An exposed β-strand beside a partly greasy helix poses a double chemical problem: a binder must satisfy the strand's backbone hydrogen bonds while fitting side chains against the nonpolar surface next to it. Here that site belongs to a 3-hydroxyacyl-ACP dehydratase FabZ family protein from Buchnera aphidicola. All structures and outcomes below are computed, and none is a laboratory measurement.

Target sequence: MIFFFFGHFPKKYIFPGVLIVESIAQSSGFLLMYSKKNTAFSNKICGLTGIYKTSFINPVYPGDQMIVESYFKKELSGIYVFSGIVMVKKKIVCRSTISLALL

Starting 72-residue minibinder: MKVRMEFDPAALAAGDGTPIIEIDPNDDGDPDNTLRIEIIRRDGEPRAYAYLGDKPMRATATDDALEVTPIN

The binder's first strand pairs with the target strand running from M66 to F72, its second and third strands face the target helix at F30 and Y34, and its sixth strand bonds to a target loop at T39 and F41. Each variant carries one or more swaps in the binder and is compared with the reference, the best design so far.

What happens with P25I in a loop and L52F in the fourth strand?

Result: Predicted affinity falls. In the reference, P25 rests on target Y34 and L52 only grazes it. The variant has no reliable pose, so the loss cannot be traced to either swap.

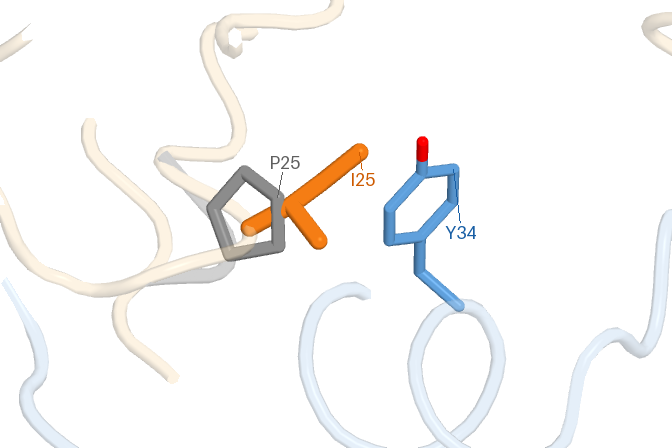
P25I overlaid on the reference pose near target Y34, with the old side chain gray, the new one orange and target residues blue. The close-ups each come from a single predicted structure, whose polar contacts are dashed; only those that persist from model to model count as bonds in the text.

How does F7I, in the first strand, fare?

Result: Predicted affinity rises, and this variant becomes the reference. The phenylalanine touches target S23, Q26, M66 and V68, whereas isoleucine keeps only the packing and backbone pairing with M66. Elsewhere, binder I23 gains target F30 and F41, while binder M5 loses target F30 and binder L12 loses target S23. The benefit may come from this wider resettling.

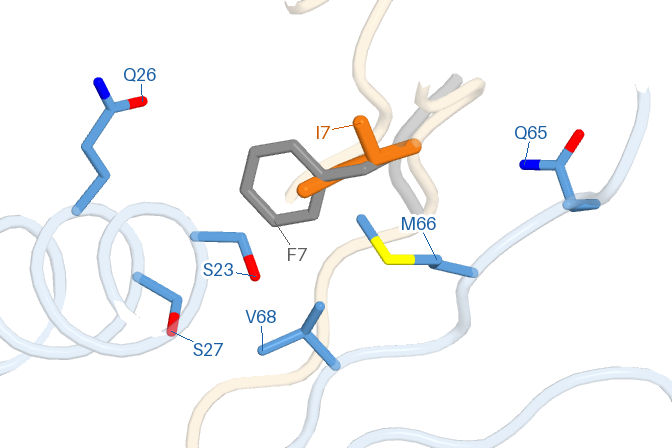
F7I among target S23, Q26, M66 and V68.

What does I37A do in the third strand?

Result: It lowers predicted affinity. I37 lies against target F41, and alanine is probably too short to cover that ring, although the variant cannot be placed with confidence.

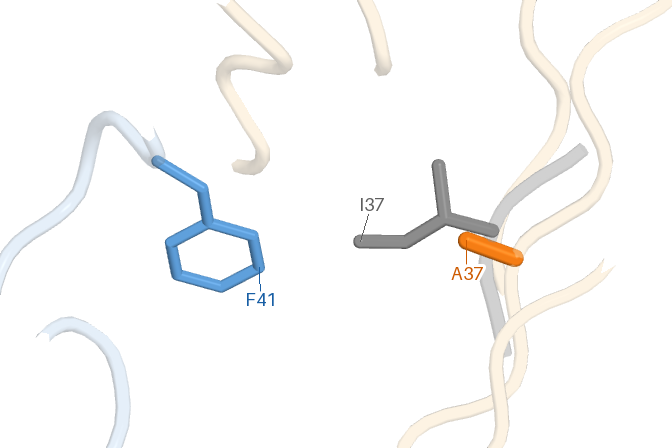
I37A beside target F41.

What if position 7 turns polar, with I7N?

Result: Predicted affinity falls sharply, and no dependable pose emerges. Isoleucine packs against target M66. An amide there would plausibly give up water without finding hydrogen-bond partners in return.

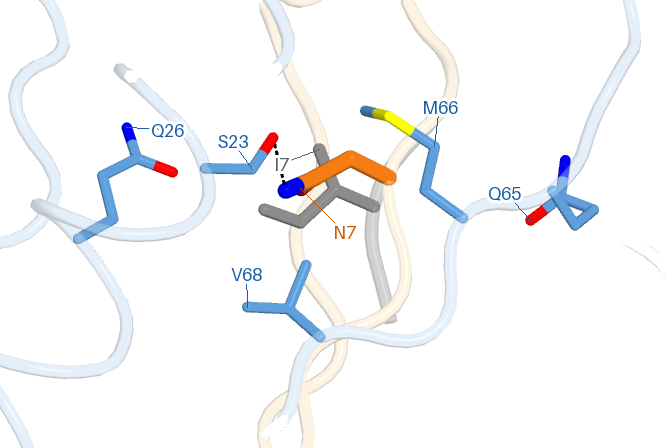
I7N with target S23, Q26, M66 and V68.

How do the strand swaps I7L, I21V, L66Y and E67D work together?

Result: The fall in predicted affinity is large. In the reference, these four positions touch target M66, F30, F41 and A40, respectively, so contacts with strand, helix and loop are all at stake. The new arrangement is uncertain, and no swap can be singled out.

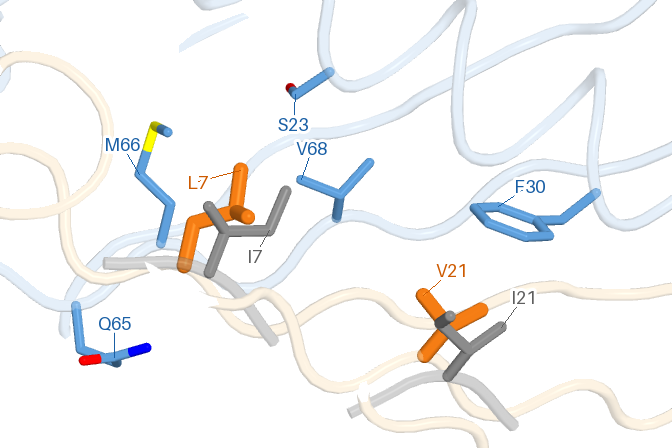
I7L and I21V near target S23, F30 and M66.

And I7P paired with E67D?

Result: Predicted affinity drops steeply, leaving no trustworthy pose. I7 pairs with the backbone of target M66, and proline lacks the amide hydrogen that strand pairing uses. That is a likely cause, but shortening binder E67, which touches target A40, may contribute.

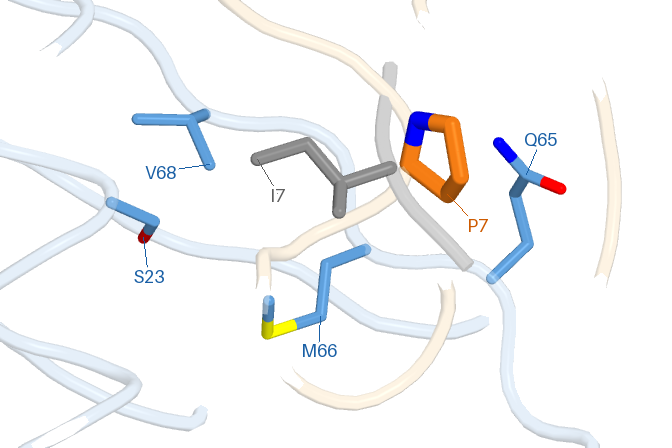
I7P superimposed on the reference pose by target Q65, M66 and V68.

What comes of combining R4G, I23K, L66V and V68A, all in strands?

Result: Predicted affinity falls far below the reference. Binder R4 lies across target I67 and E69, binder I23 meets target F30, Y34 and F41, and binder L66 and V68 bond to the target loop. Glycine may loosen the first strand, and lysine would bring charge among aromatic rings, but the swaps are not separated and the pose is unresolved.

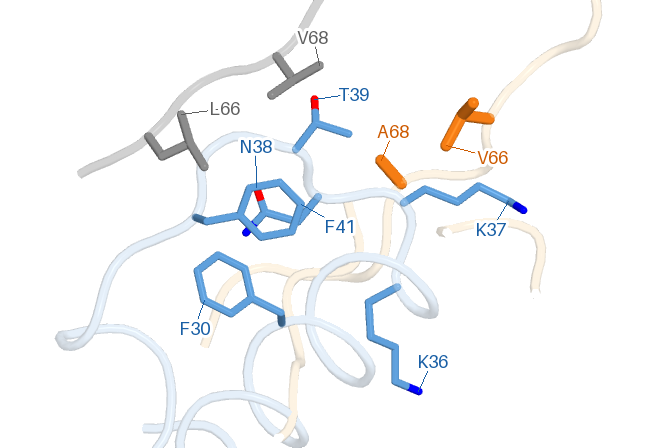
L66V and V68A laid onto the reference pose near target F30, T39 and F41.

What is the effect of a positive charge at position 7, I7K?

Result: A large fall in predicted affinity follows. No convincing pose replaces the isoleucine's packing on target M66. The likely cost is partial burial of a charge against a nonpolar side chain.

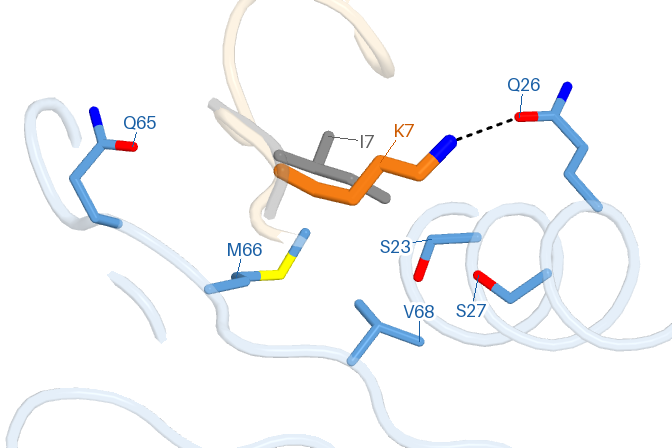
I7K amid target S23, Q26, M66 and V68.

Where do M5I in the first strand and E45D in the fourth lead?

Result: Predicted affinity goes down. Binder M5 touches target S27 and pairs with target V68, while binder E45 has no lasting contact. Branching at position 5 is therefore the likelier cause, though neither swap is tested alone and the variant's placement is unclear.

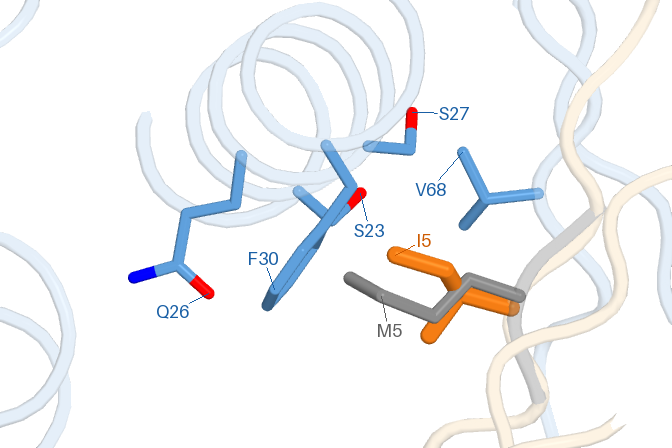
M5I near target S27, F30 and V68.

How does an aromatic ring fare at position 7, as I7Y?

Result: Predicted affinity falls steeply, with no credible pose to show what becomes of the contact with target M66. Phenylalanine docks at this position in the starting design, so the trouble may be tyrosine's hydroxyl, which adds length and polarity.

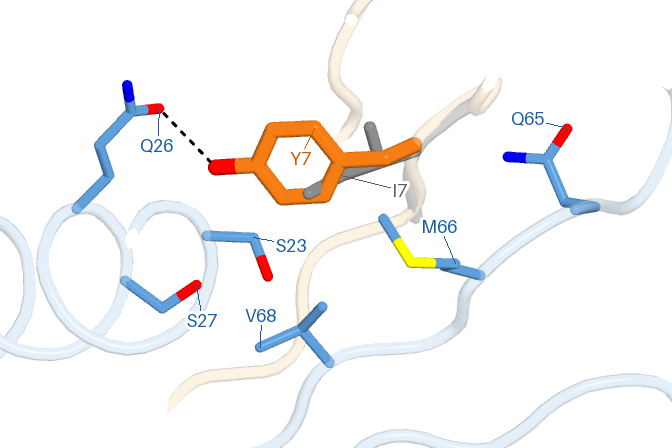
I7Y alongside target S23, Q26, M66 and V68.

What about P19I in the second strand with E67V in the sixth?

Result: Predicted affinity rises, and both swaps are carried forward. Position 19 has no steady target contact before or after, and valine touches target A40 as glutamate does. Binder L12 gains target F15, and binder L35 gains target F41. Both new residues are β-branched and may steady their strands, but their shares of the gain are unknown.

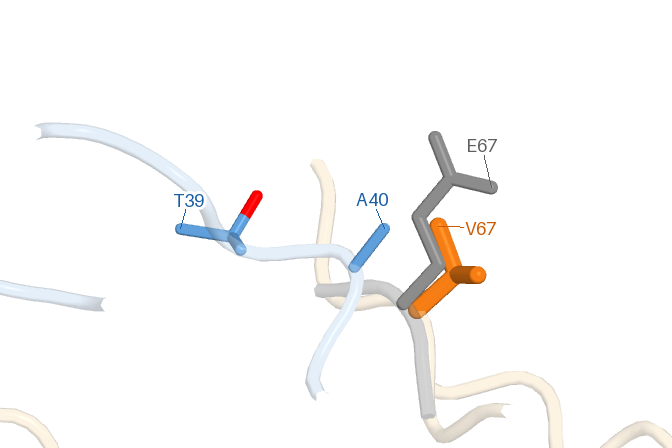
E67V next to target T39 and A40.

Does the loop swap P25M make a difference?

Result: Predicted affinity stays about level, so the reference keeps proline. Methionine retains the contact with target Y34 and also reaches target S35, showing that an added contact need not improve a design.

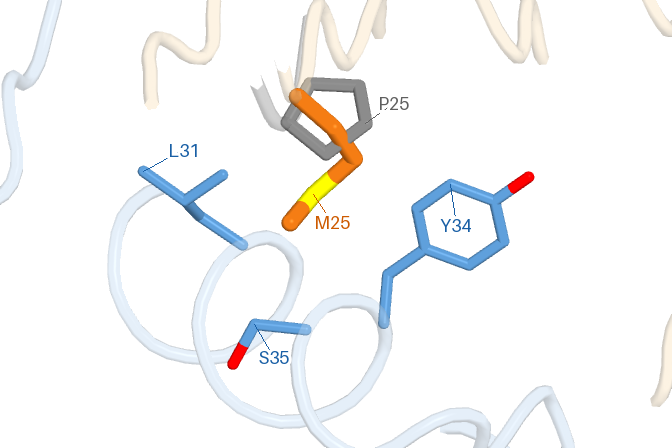
P25M with target L31, Y34 and S35.

What does M1N do at the binder's N-terminus?

Result: Predicted affinity falls. Asparagine keeps the backbone bond and packing with target F72 but loses methionine's contacts with target L31 and S35. Binder L35 and I37 also lose target F41. A long nonpolar side chain seems better suited to bridging the target's strand and helix.

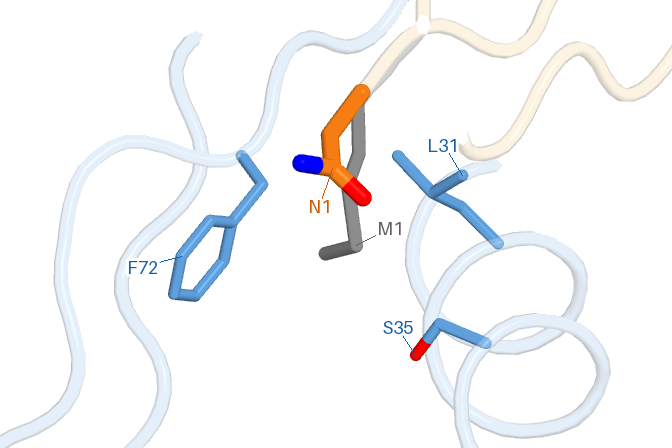
M1N beside target L31, S35 and F72.

What happens when I7F restores the starting residue?

Result: Predicted affinity rises, making this the new reference. Isoleucine here packs on target S23, while phenylalanine adds target F6 and M66 and keeps the backbone pairing. Among other shifts, binder R4 gains a salt bridge to target E69 and binder L12 loses target F15. The opposite swap is favored before P19I and E67V are present, so the preference may depend on the rest of the binder.

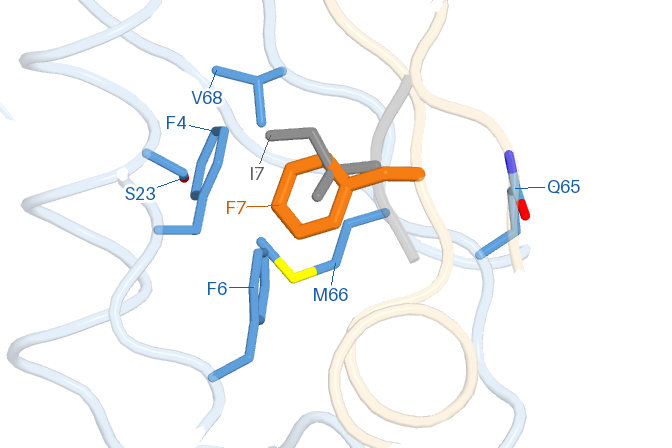
I7F among target F6, S23 and M66.

How does the set F7L, L12A, P46Y and A65E compare?

Result: Predicted affinity falls by a wide margin. L7 still pairs with target M66 but trades target F6 and S23 for F5. Binder A12, in the helix, reaches target F5, F6 and G7, binder Y46 meets target F6, and binder E65 only skims the target loop. Contacts with target G63, F9 and F41 are lost elsewhere. The new contacts apparently fail to compensate, and no swap is isolated.

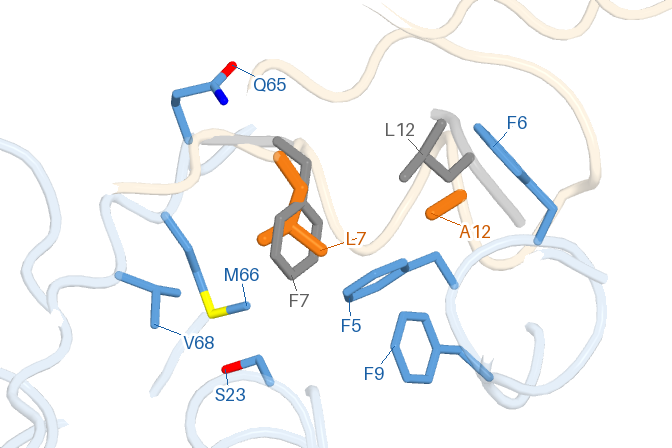
F7L and L12A near target F5, F6, S23 and M66.

What follows from D8I and D27S in loops, with R41L and L52D in strands?

Result: Predicted affinity climbs, and all four enter the reference. D8 touches only target G63, whereas I8 extends along target G63, D64 and Q65. The other three positions go from glancing contacts to no steady ones. Binder E6 gains a hydrogen bond to target Q65, while binder K2 loses a salt bridge to target E69. The broader packing at position 8 may help, but the credit belongs to the group.

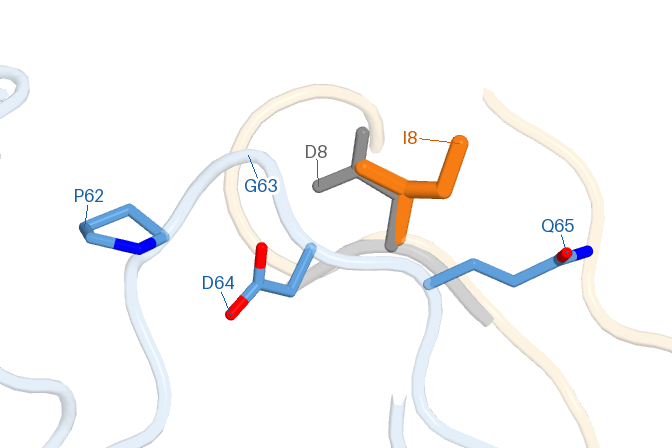
D8I along target P62, G63, D64 and Q65.

What does the helix swap L12A do alone?

Result: Predicted affinity declines. Neither residue holds a steady target contact here, so direct packing does not explain it. The effect may be indirect: binder I8 loses target G63 and D64 and binder M5 loses target S23, even as binder F7 and P9 gain contacts.

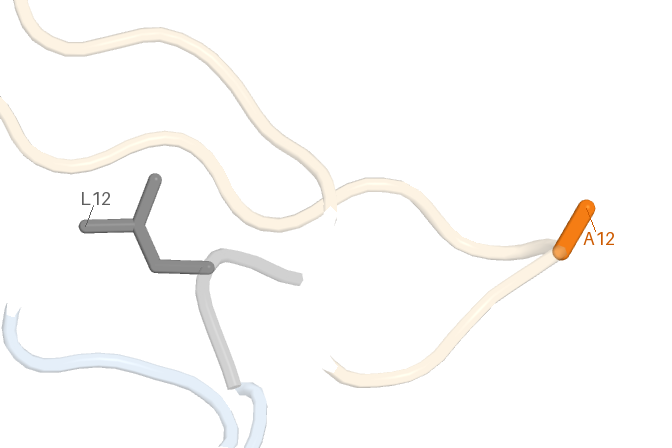
L12A with the old binder laid onto the new pose and no target residue near enough to draw.

And E6D, which shortens an acidic side chain in the first strand?

Result: Predicted affinity falls sharply, and the pose becomes uncertain. E6 hydrogen-bonds to target Q65 and lies against target I67. Aspartate keeps the charge but may lack the reach for these contacts, and it is generally less suited to strands.

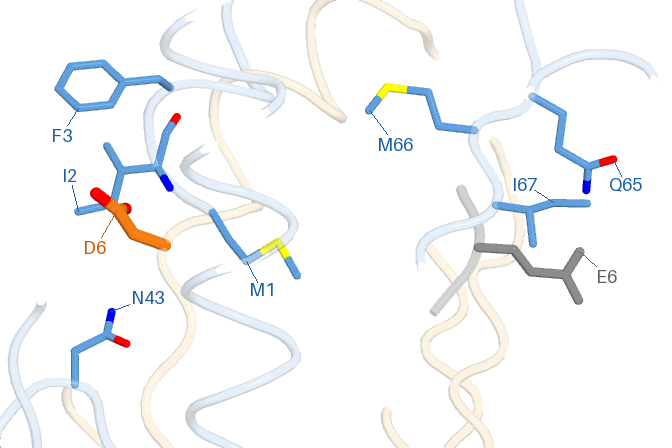
E6D overlaid on the reference pose near target Q65, M66 and I67.

The best design overall differs from the start by D8I, P19I, D27S, R41L, L52D and E67V. Its predicted affinity is far higher, and its interface is modelled with confidence.

Final sequence: MKVRMEFIPAALAAGDGTIIIEIDPNSDGDPDNTLRIEIILRDGEPRAYAYDGDKPMRATATDDALVVTPIN

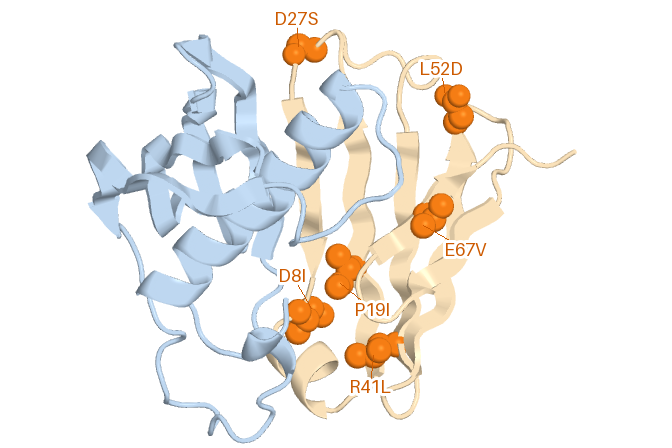
The final complex, with the target pale blue, the binder pale orange and side chains that differ from the start as orange spheres.

The predictions favor a binder whose first strand pairs with target F72, S70, V68 and M66 through positions 1, 3, 5 and 7. They prefer methionine to asparagine at 1 and glutamate to aspartate at 6. Position 7 does best with phenylalanine or isoleucine, depending on the background. Nonpolar binder residues at 21, 23, 35, 37 and 66 cover the aromatic patch of target F30, Y34 and F41, while the sixth strand bonds to target T39 and F41. Isoleucine at binder positions 8 and 19 and valine at 67 are favored as parts of combined swaps.

The predictions argue against asparagine, lysine or tyrosine at binder position 7, and against trimming binder L12 or I37 to alanine. Proline or leucine at 7, isoleucine at 5 and lysine at 23 also warrant caution, though each appears only alongside other swaps.